# Side-chain replacements in a minibinder against a Sphingobium AAA family ATPase

The target was an AAA family ATPase from Sphingobium, possibly a single domain of the protein.

Target sequence: MSIIVIHGPPGTGKTINARAFAEFFGLDTIVDDGVSRHQPFPQKKALVLTTRTPDEVRRWRANSLRGPRSAEAVAFVPIATALRRIRAPMPSPALSLAEHTTLAFLSEGGRVSTHHIACLCRHARTATARDMMKRLEKREFVHGVAAHGKTRTYWWEITDLGKMAVQP

Starting binder: PSLPEYVNKVEILIEFIEFLIRQTGEITPEEREKLQRFKDFAANPDPEIAEEILEEAHDLVEVLMKRYGRKRQ

Modelled complex:
Amino acid sequence: MSIIVIHGPPGTGKTINARAFAEFFGLDTIVDDGVSRHQPFPQKKALVLTTRTPDEVRRWRANSLRGPRSAEAVAFVPIATALRRIRAPMPSPALSLAEHTTLAFLSEGGRVSTHHIACLCRHARTATARDMMKRLEKREFVHGVAAHGKTRTYWWEITDLGKMAVQP
Amino acid sequence: PSLPEYVNKVEILIEFIEFLIRQTGEITPEEREKLQRFKDFAANPDPEIAEEILEEAHDLVEVLMKRYGRKRQ
Repeated sequence: MSIIVIHGPPGTGKTINARAFAEFFGLDTIVDDGVSRHQPFPQKKALVLTTRTPDEVRRWRANSLRGPRSAEAVAFVPIATALRRIRAPMPSPALSLAEHTTLAFLSEGGRVSTHHIACLCRHARTATARDMMKRLEKREFVHGVAAHGKTRTYWWEITDLGKMAVQP
Repeated sequence: PSLPEYVNKVEILIEFIEFLIRQTGEITPEEREKLQRFKDFAANPDPEIAEEILEEAHDLVEVLMKRYGRKRQ
């Protein structure tokens, strides 16, 4: 039997939809780390709702195992995917007008550089625009794309979750 | 700022203005005339008006962003 981990930032609809997710995946046990952080990772069939990344969950799981037995298979489901499967909307996130318009602009499938965003934000330095985009990235609404062979973010793209954030 | 920098910024703002018009479905005749002036500047840049054009383009973006925000309420 499987452990299903639904992961995503706070306020994206995990706890509100916990029962609907459990019903969809056919799971009776819910572990919600937004309710209690100090729980061990489950050893048996369960629905896990978490703000931890998959890498953080793998470490949490490793720290919770006792003895040599294999744990149940674990499947990771991003919150945007889980919401689509049950046909539920994301709760409306708190976004400034600049954030909302930037995400809506990106949702038309484009890429923008930080320079473009600084231009749109009148009087903003590139650093100010970068800080706004880094905050959106931390919330998983955008991700940065590096140019080939570079580590510095060259432009930004919207995520599925970001598209949900600006839907009516 | 150099004339090419002004042109690049105006071109970015034109793209964003057109996006906001598509999103709201609203533009006044006066706003359409302003948008055309910005496009004319980008096609045939004039250093004498570059700062004014950029300021007016930012002002139009601000108006359209407020309209966008009202429609999202």

All structures and binding effects described here were predicted by computation, and none was measured.

## Tyr68→Trp

Replacing Tyr68, in the binder's third helix, with Trp was expected to reduce affinity relative to the starting baseline. The tyrosine had rested against target His100 and Thr101 and hydrogen-bonded to His100. Trp kept the histidine contact and reached Ala104, but gave up Thr101 and the hydrogen bond. Binder Arg72 picked up a hydrogen bond to His100, while binder Met65 left target Leu97. The new contacts apparently did not repay the losses in this setting.

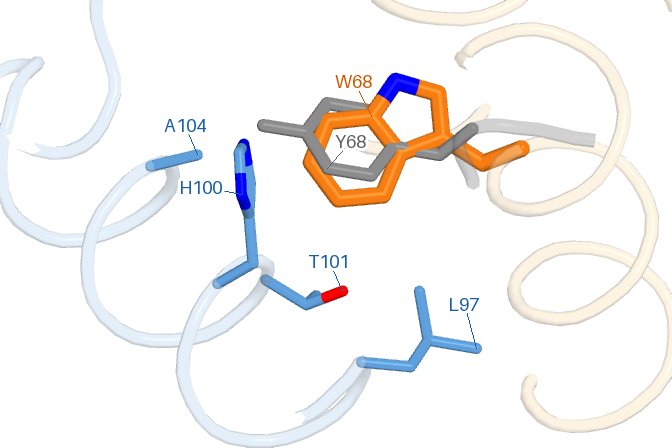
Tyr68→Trp is shown with the old side chain in gray, the new one in orange, and target Leu97, His100, Thr101 and Ala104 in blue. Only one of the repeated predictions is pictured each time, with dashes for its possible hydrogen bonds; the text counts only contacts that most of the models share.

## Tyr68→Met

With Met at the same binder position, computed binding went down. Methionine is flexible and has neither the ring nor the hydroxyl of tyrosine, so it may have been a poor partner for target His100. The mutant could not be placed reliably on the target, which left that explanation untested.

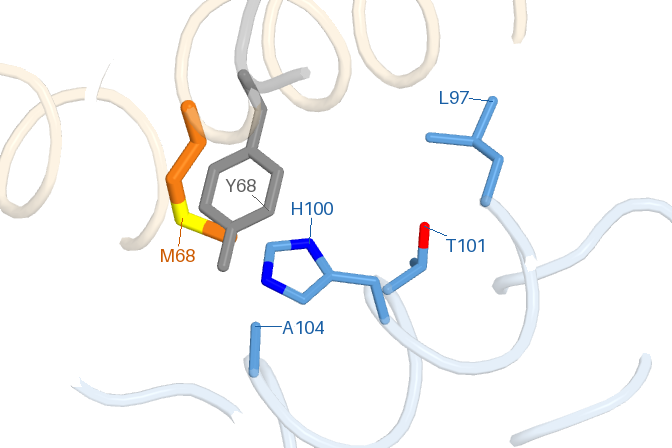
Tyr68→Met is shown beside target Leu97, His100, Thr101 and Ala104.

## Tyr68→Arg

The Tyr68→Arg mutant was predicted to bind about as tightly as the baseline. Arg hydrogen-bonded to both His100 and Thr101 of the target and lay against Thr101, although binder Gln23 lost its hydrogen bond to target Glu108. A long side chain with a polar tip could apparently stand in for the aromatic ring. With no net gain, Tyr was kept.

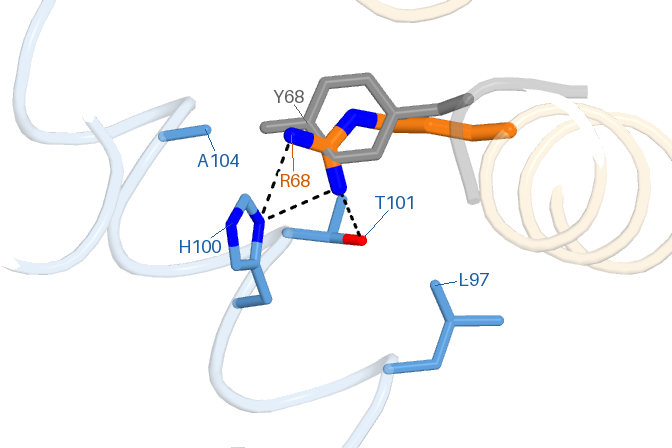
Tyr68→Arg is shown near target Leu97, His100, Thr101 and Ala104.

## Phe19→Trp

Enlarging Phe19, in the binder's first helix, to Trp was expected to reduce affinity. Either ring met target Ala104, Phe105 and Glu108, so the extra bulk found no new partner. Elsewhere, binder Gln23 lost its hydrogen bond to Glu108, and Arg72 took over from Tyr68 in hydrogen bonding to target His100. The larger ring may have disturbed the fit around a site that Phe already filled.

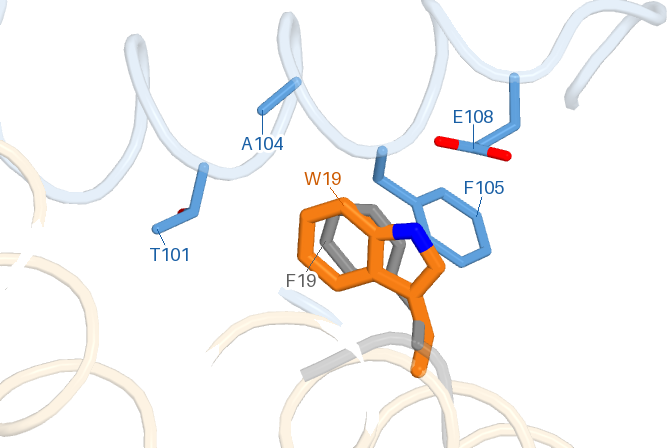
Phe19→Trp is shown with target Thr101, Ala104, Phe105 and Glu108.

## Lys9→Val

Computed binding fell sharply when Lys9, also in the binder's first helix, became Val. The lysine had lain against target Cys119, but the mutant gave no dependable binding geometry to compare. Valine is short, branches close to the backbone and is less favorable in helices, so lost reach or a less stable helix could have been responsible.

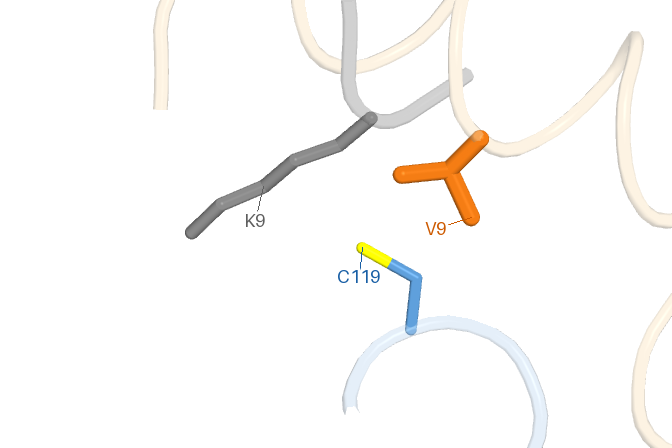
Lys9→Val is shown next to target Cys119.

## Tyr68→Leu

The binder with Leu in place of Tyr68 was predicted to bind more weakly, and its position on the target was uncertain. Like Met, Leu could not reproduce the tyrosine's hydrogen bond to target His100. On this baseline, only Tyr and Arg were seen to make that bond, which suggested that hydrophobic bulk alone was insufficient.

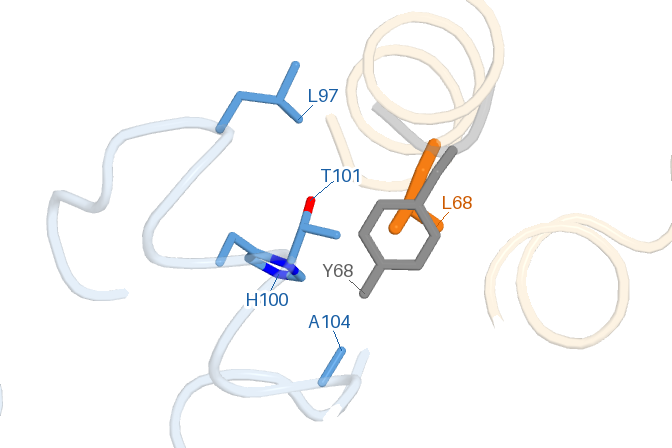
Tyr68→Leu is shown alongside target Leu97, His100, Thr101 and Ala104.

## Gly69→Asp

Replacing Gly69, in the binder's third helix, with Asp was expected to enhance affinity greatly. Glycine had only grazed target Leu97, whereas Asp settled against it. Binder Lys9 and Leu13 lost contact with target Cys119, and Gln23 lost its hydrogen bond to target Glu108, so the contacts alone did not explain a gain this large. A side chain here may have both covered Leu97 and steadied the helix, since glycine leaves the backbone unusually flexible. This mutant became the baseline.

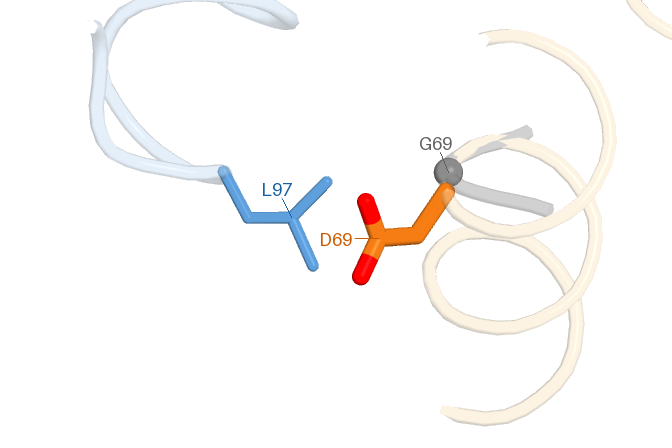
Gly69→Asp is shown beside target Leu97.

## Leu20→Phe

Computed binding went up with Phe in place of Leu20 in the binder's first helix. Leucine had made no consistent contact, but the larger ring reached target Thr101. Binder Lys9 and Leu13 regained target Cys119, and Ile12 added target His115. In exchange, Leu13 left target Leu120, Met65 left Thr101, and Tyr68 no longer rested on His100, though it kept the hydrogen bond. Phe probably filled spare room and adjusted how both helices sat. It was carried forward with Asp69 as the new baseline.

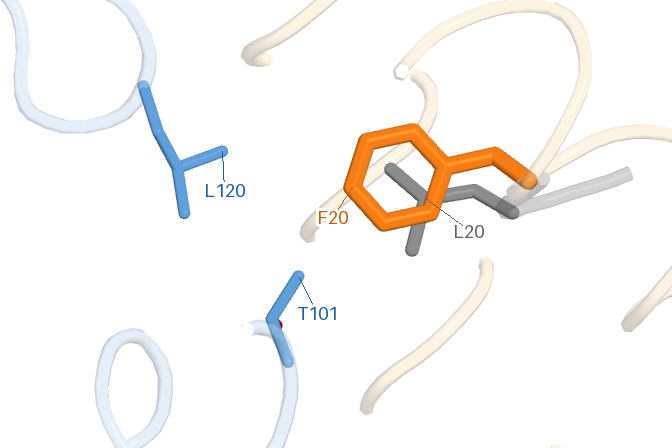
Leu20→Phe is shown with target Thr101 and Leu120.

## Tyr68→Trp with Phe20 and Asp69

On this baseline, Tyr68→Trp left predicted affinity about the same. Tyr had touched target Leu97 and Thr101 and hydrogen-bonded to His100. Trp lacked that bond but spread across all of these residues and Ala104. Its broader coverage may now have offset the missing bond, so the earlier penalty appeared to depend on the surrounding binder residues. Tyr was retained.

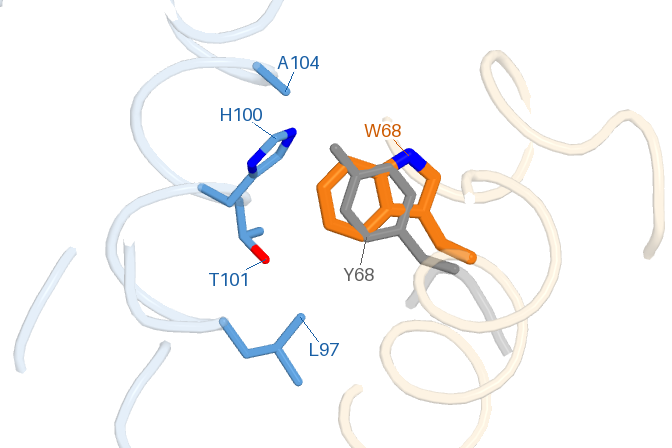
Tyr68→Trp is shown in the Leu20→Phe/Gly69→Asp binder, with target Leu97, His100, Thr101 and Ala104.

## Glu55→Lys

Reversing the charge of Glu55, in the binder's third helix, with Lys had little effect on computed binding. Both side chains only brushed target Arg122. The position was probably too peripheral for attraction or repulsion to matter, and the baseline stood.

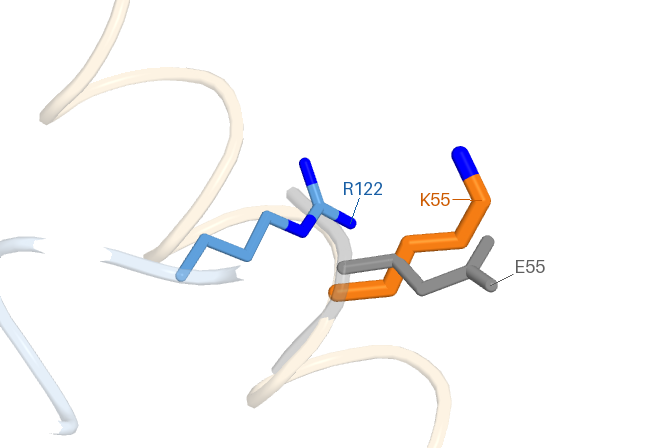
Glu55→Lys is shown near target Arg122.

## Glu15→Asp

Shortening Glu15 to Asp in the binder's first helix was expected to leave affinity essentially unchanged. Asp kept both the negative charge and the contact with target Phe105, suggesting that the extra length of Glu was dispensable. The replacement was not adopted.

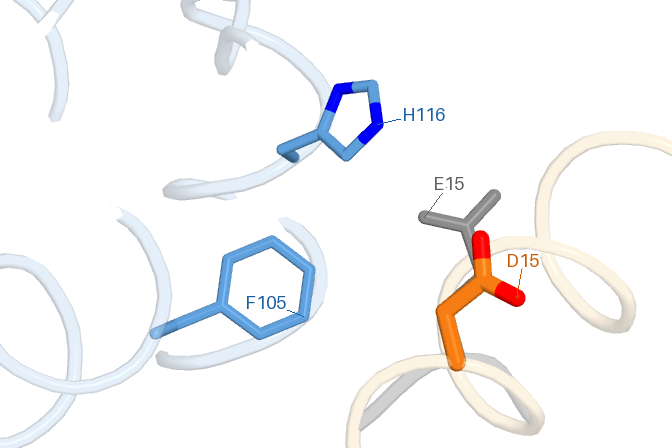
Glu15→Asp is shown with target Phe105 and His116.

## Val61→Pro

The Val61→Pro mutant was predicted to bind much like the baseline. Valine, in the binder's third helix, had made only glancing contact with target Leu120, and Pro made no lasting contact, so little was lost at the interface. Proline usually disrupts helices, however, and this result was weak evidence that the fold would tolerate it. Val stayed.

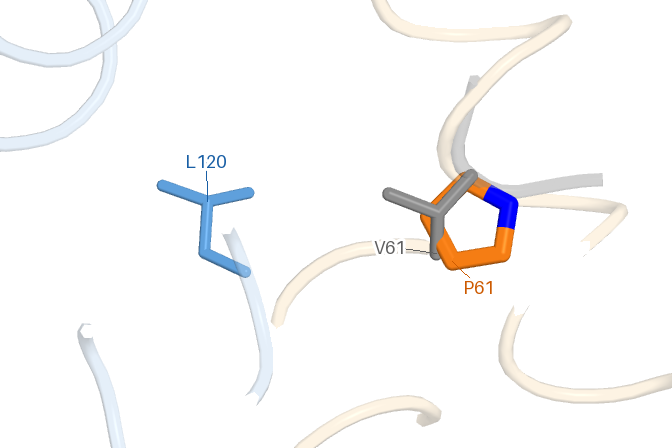
Val61→Pro is shown next to target Leu120.

## Asp59→Ser

Computed binding held steady when binder Asp59 became Ser. The aspartate had formed a salt bridge from the third helix to a target loop residue, Arg122, which the neutral serine scarcely reached. Binder Glu62 also paired with that arginine and may have made the Asp59 bridge redundant. The baseline kept Asp.

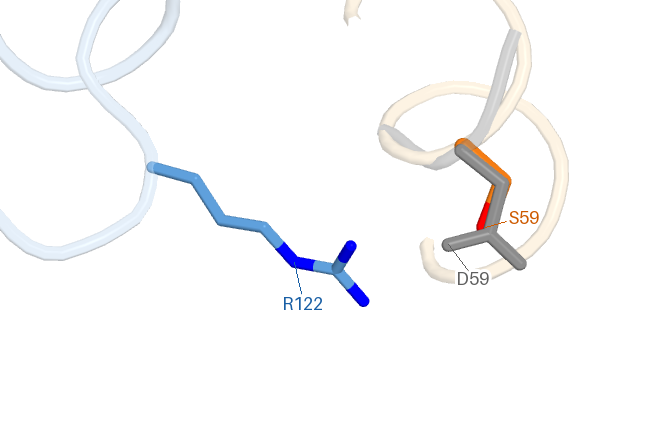
Asp59→Ser is shown beside target Arg122.

## Asp69→Glu

Lengthening binder Asp69 to Glu was expected to make no appreciable difference to affinity. Both lay against target Leu97. Leucine offers no partner for a charge, so the shared benefit over glycine plausibly came from having a side chain there, with its exact length mattering little. Asp remained.

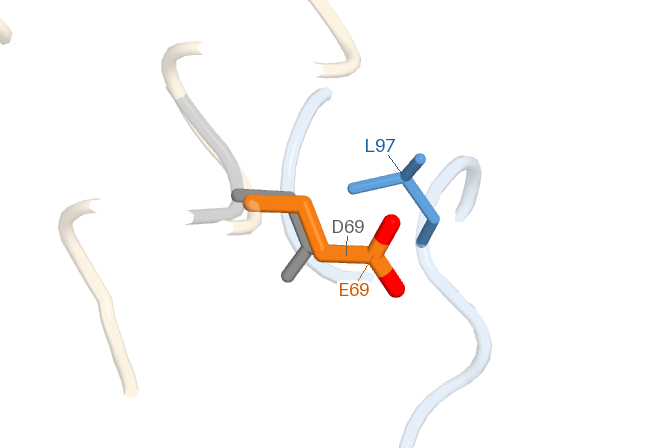
Asp69→Glu is shown with target Leu97.

## Lys9→Gln

With Gln replacing binder Lys9, predicted affinity stayed about level. Lys had touched target His115 and Cys119 on this baseline, and Gln kept only Cys119. The positive charge therefore seemed unnecessary. Unlike Val, Gln shares the long, helix-friendly stem of Lys, although the two replacements were tested on different baselines. Lys was kept.

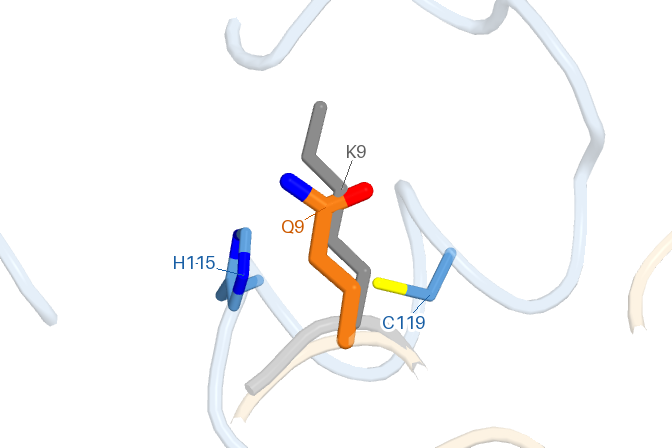
Lys9→Gln is shown near target His115 and Cys119.

## Asn8→Asp

Asn8→Asp, in the binder's first helix, was predicted to bind about as well as the baseline. These similarly shaped side chains each hydrogen-bonded to target His115, and the added charge brought no evident benefit. The replacement was not carried forward.

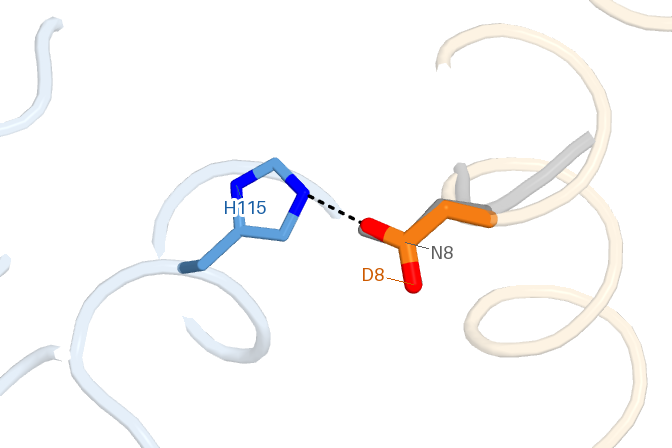
Asn8→Asp is shown beside target His115.

## The final design and what the predictions favor

The best design was Leu20→Phe/Gly69→Asp, which was predicted to bind far more tightly than the starting binder, with a confidently modelled interface.

Final binder: PSLPEYVNKVEILIEFIEFFIRQTGEITPEEREKLQRFKDFAANPDPEIAEEILEEAHDLVEVLMKRYDRKRQ

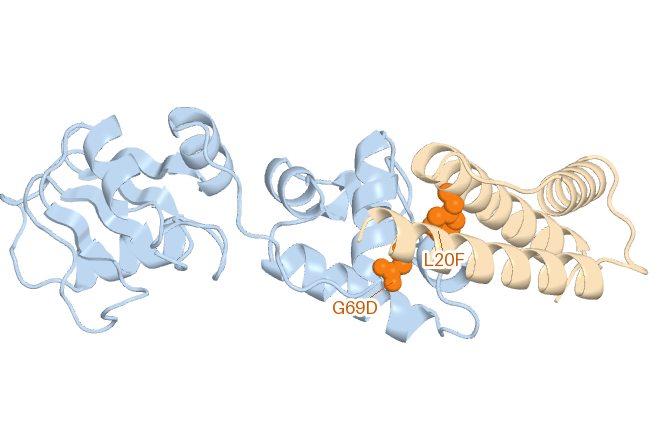
The final complex is shown with the target in pale blue, the binder in pale orange, and the Leu20→Phe/Gly69→Asp side chains as orange spheres.

The predictions favored hydrophobic coverage of a largely helical target surface. From the binder's first helix, Ile12, Leu13 and Phe16 together covered target His115, His116, Cys119, Leu120 and Phe105, while Met65 in the third helix met Leu97 and Leu120. These binder positions were never varied, so their importance was inferred from contacts. Phe was preferred to Trp at binder position 19, over target Ala104, Phe105 and Glu108, and to Leu at position 20, against Thr101.

Elsewhere on the binder, the predictions favored Asp or Glu at position 69 beside target Leu97, a long side chain such as Lys or Gln at position 9 beside Cys119, and Tyr at position 68 to hydrogen-bond with His100. Arg at 68 matched Tyr on the starting baseline, whereas Trp did so only on the later one.

Polar contacts completed the interface: binder Arg22 and Gln23 with target Glu108, Asp59 and Glu62 with Arg122, and Asn8 with His115. Single changes of charge at binder positions 8, 55 and 59 made little computed difference. The predictions argued against Gly at 69, Val at 9, Trp at 19, and Met or Leu at 68.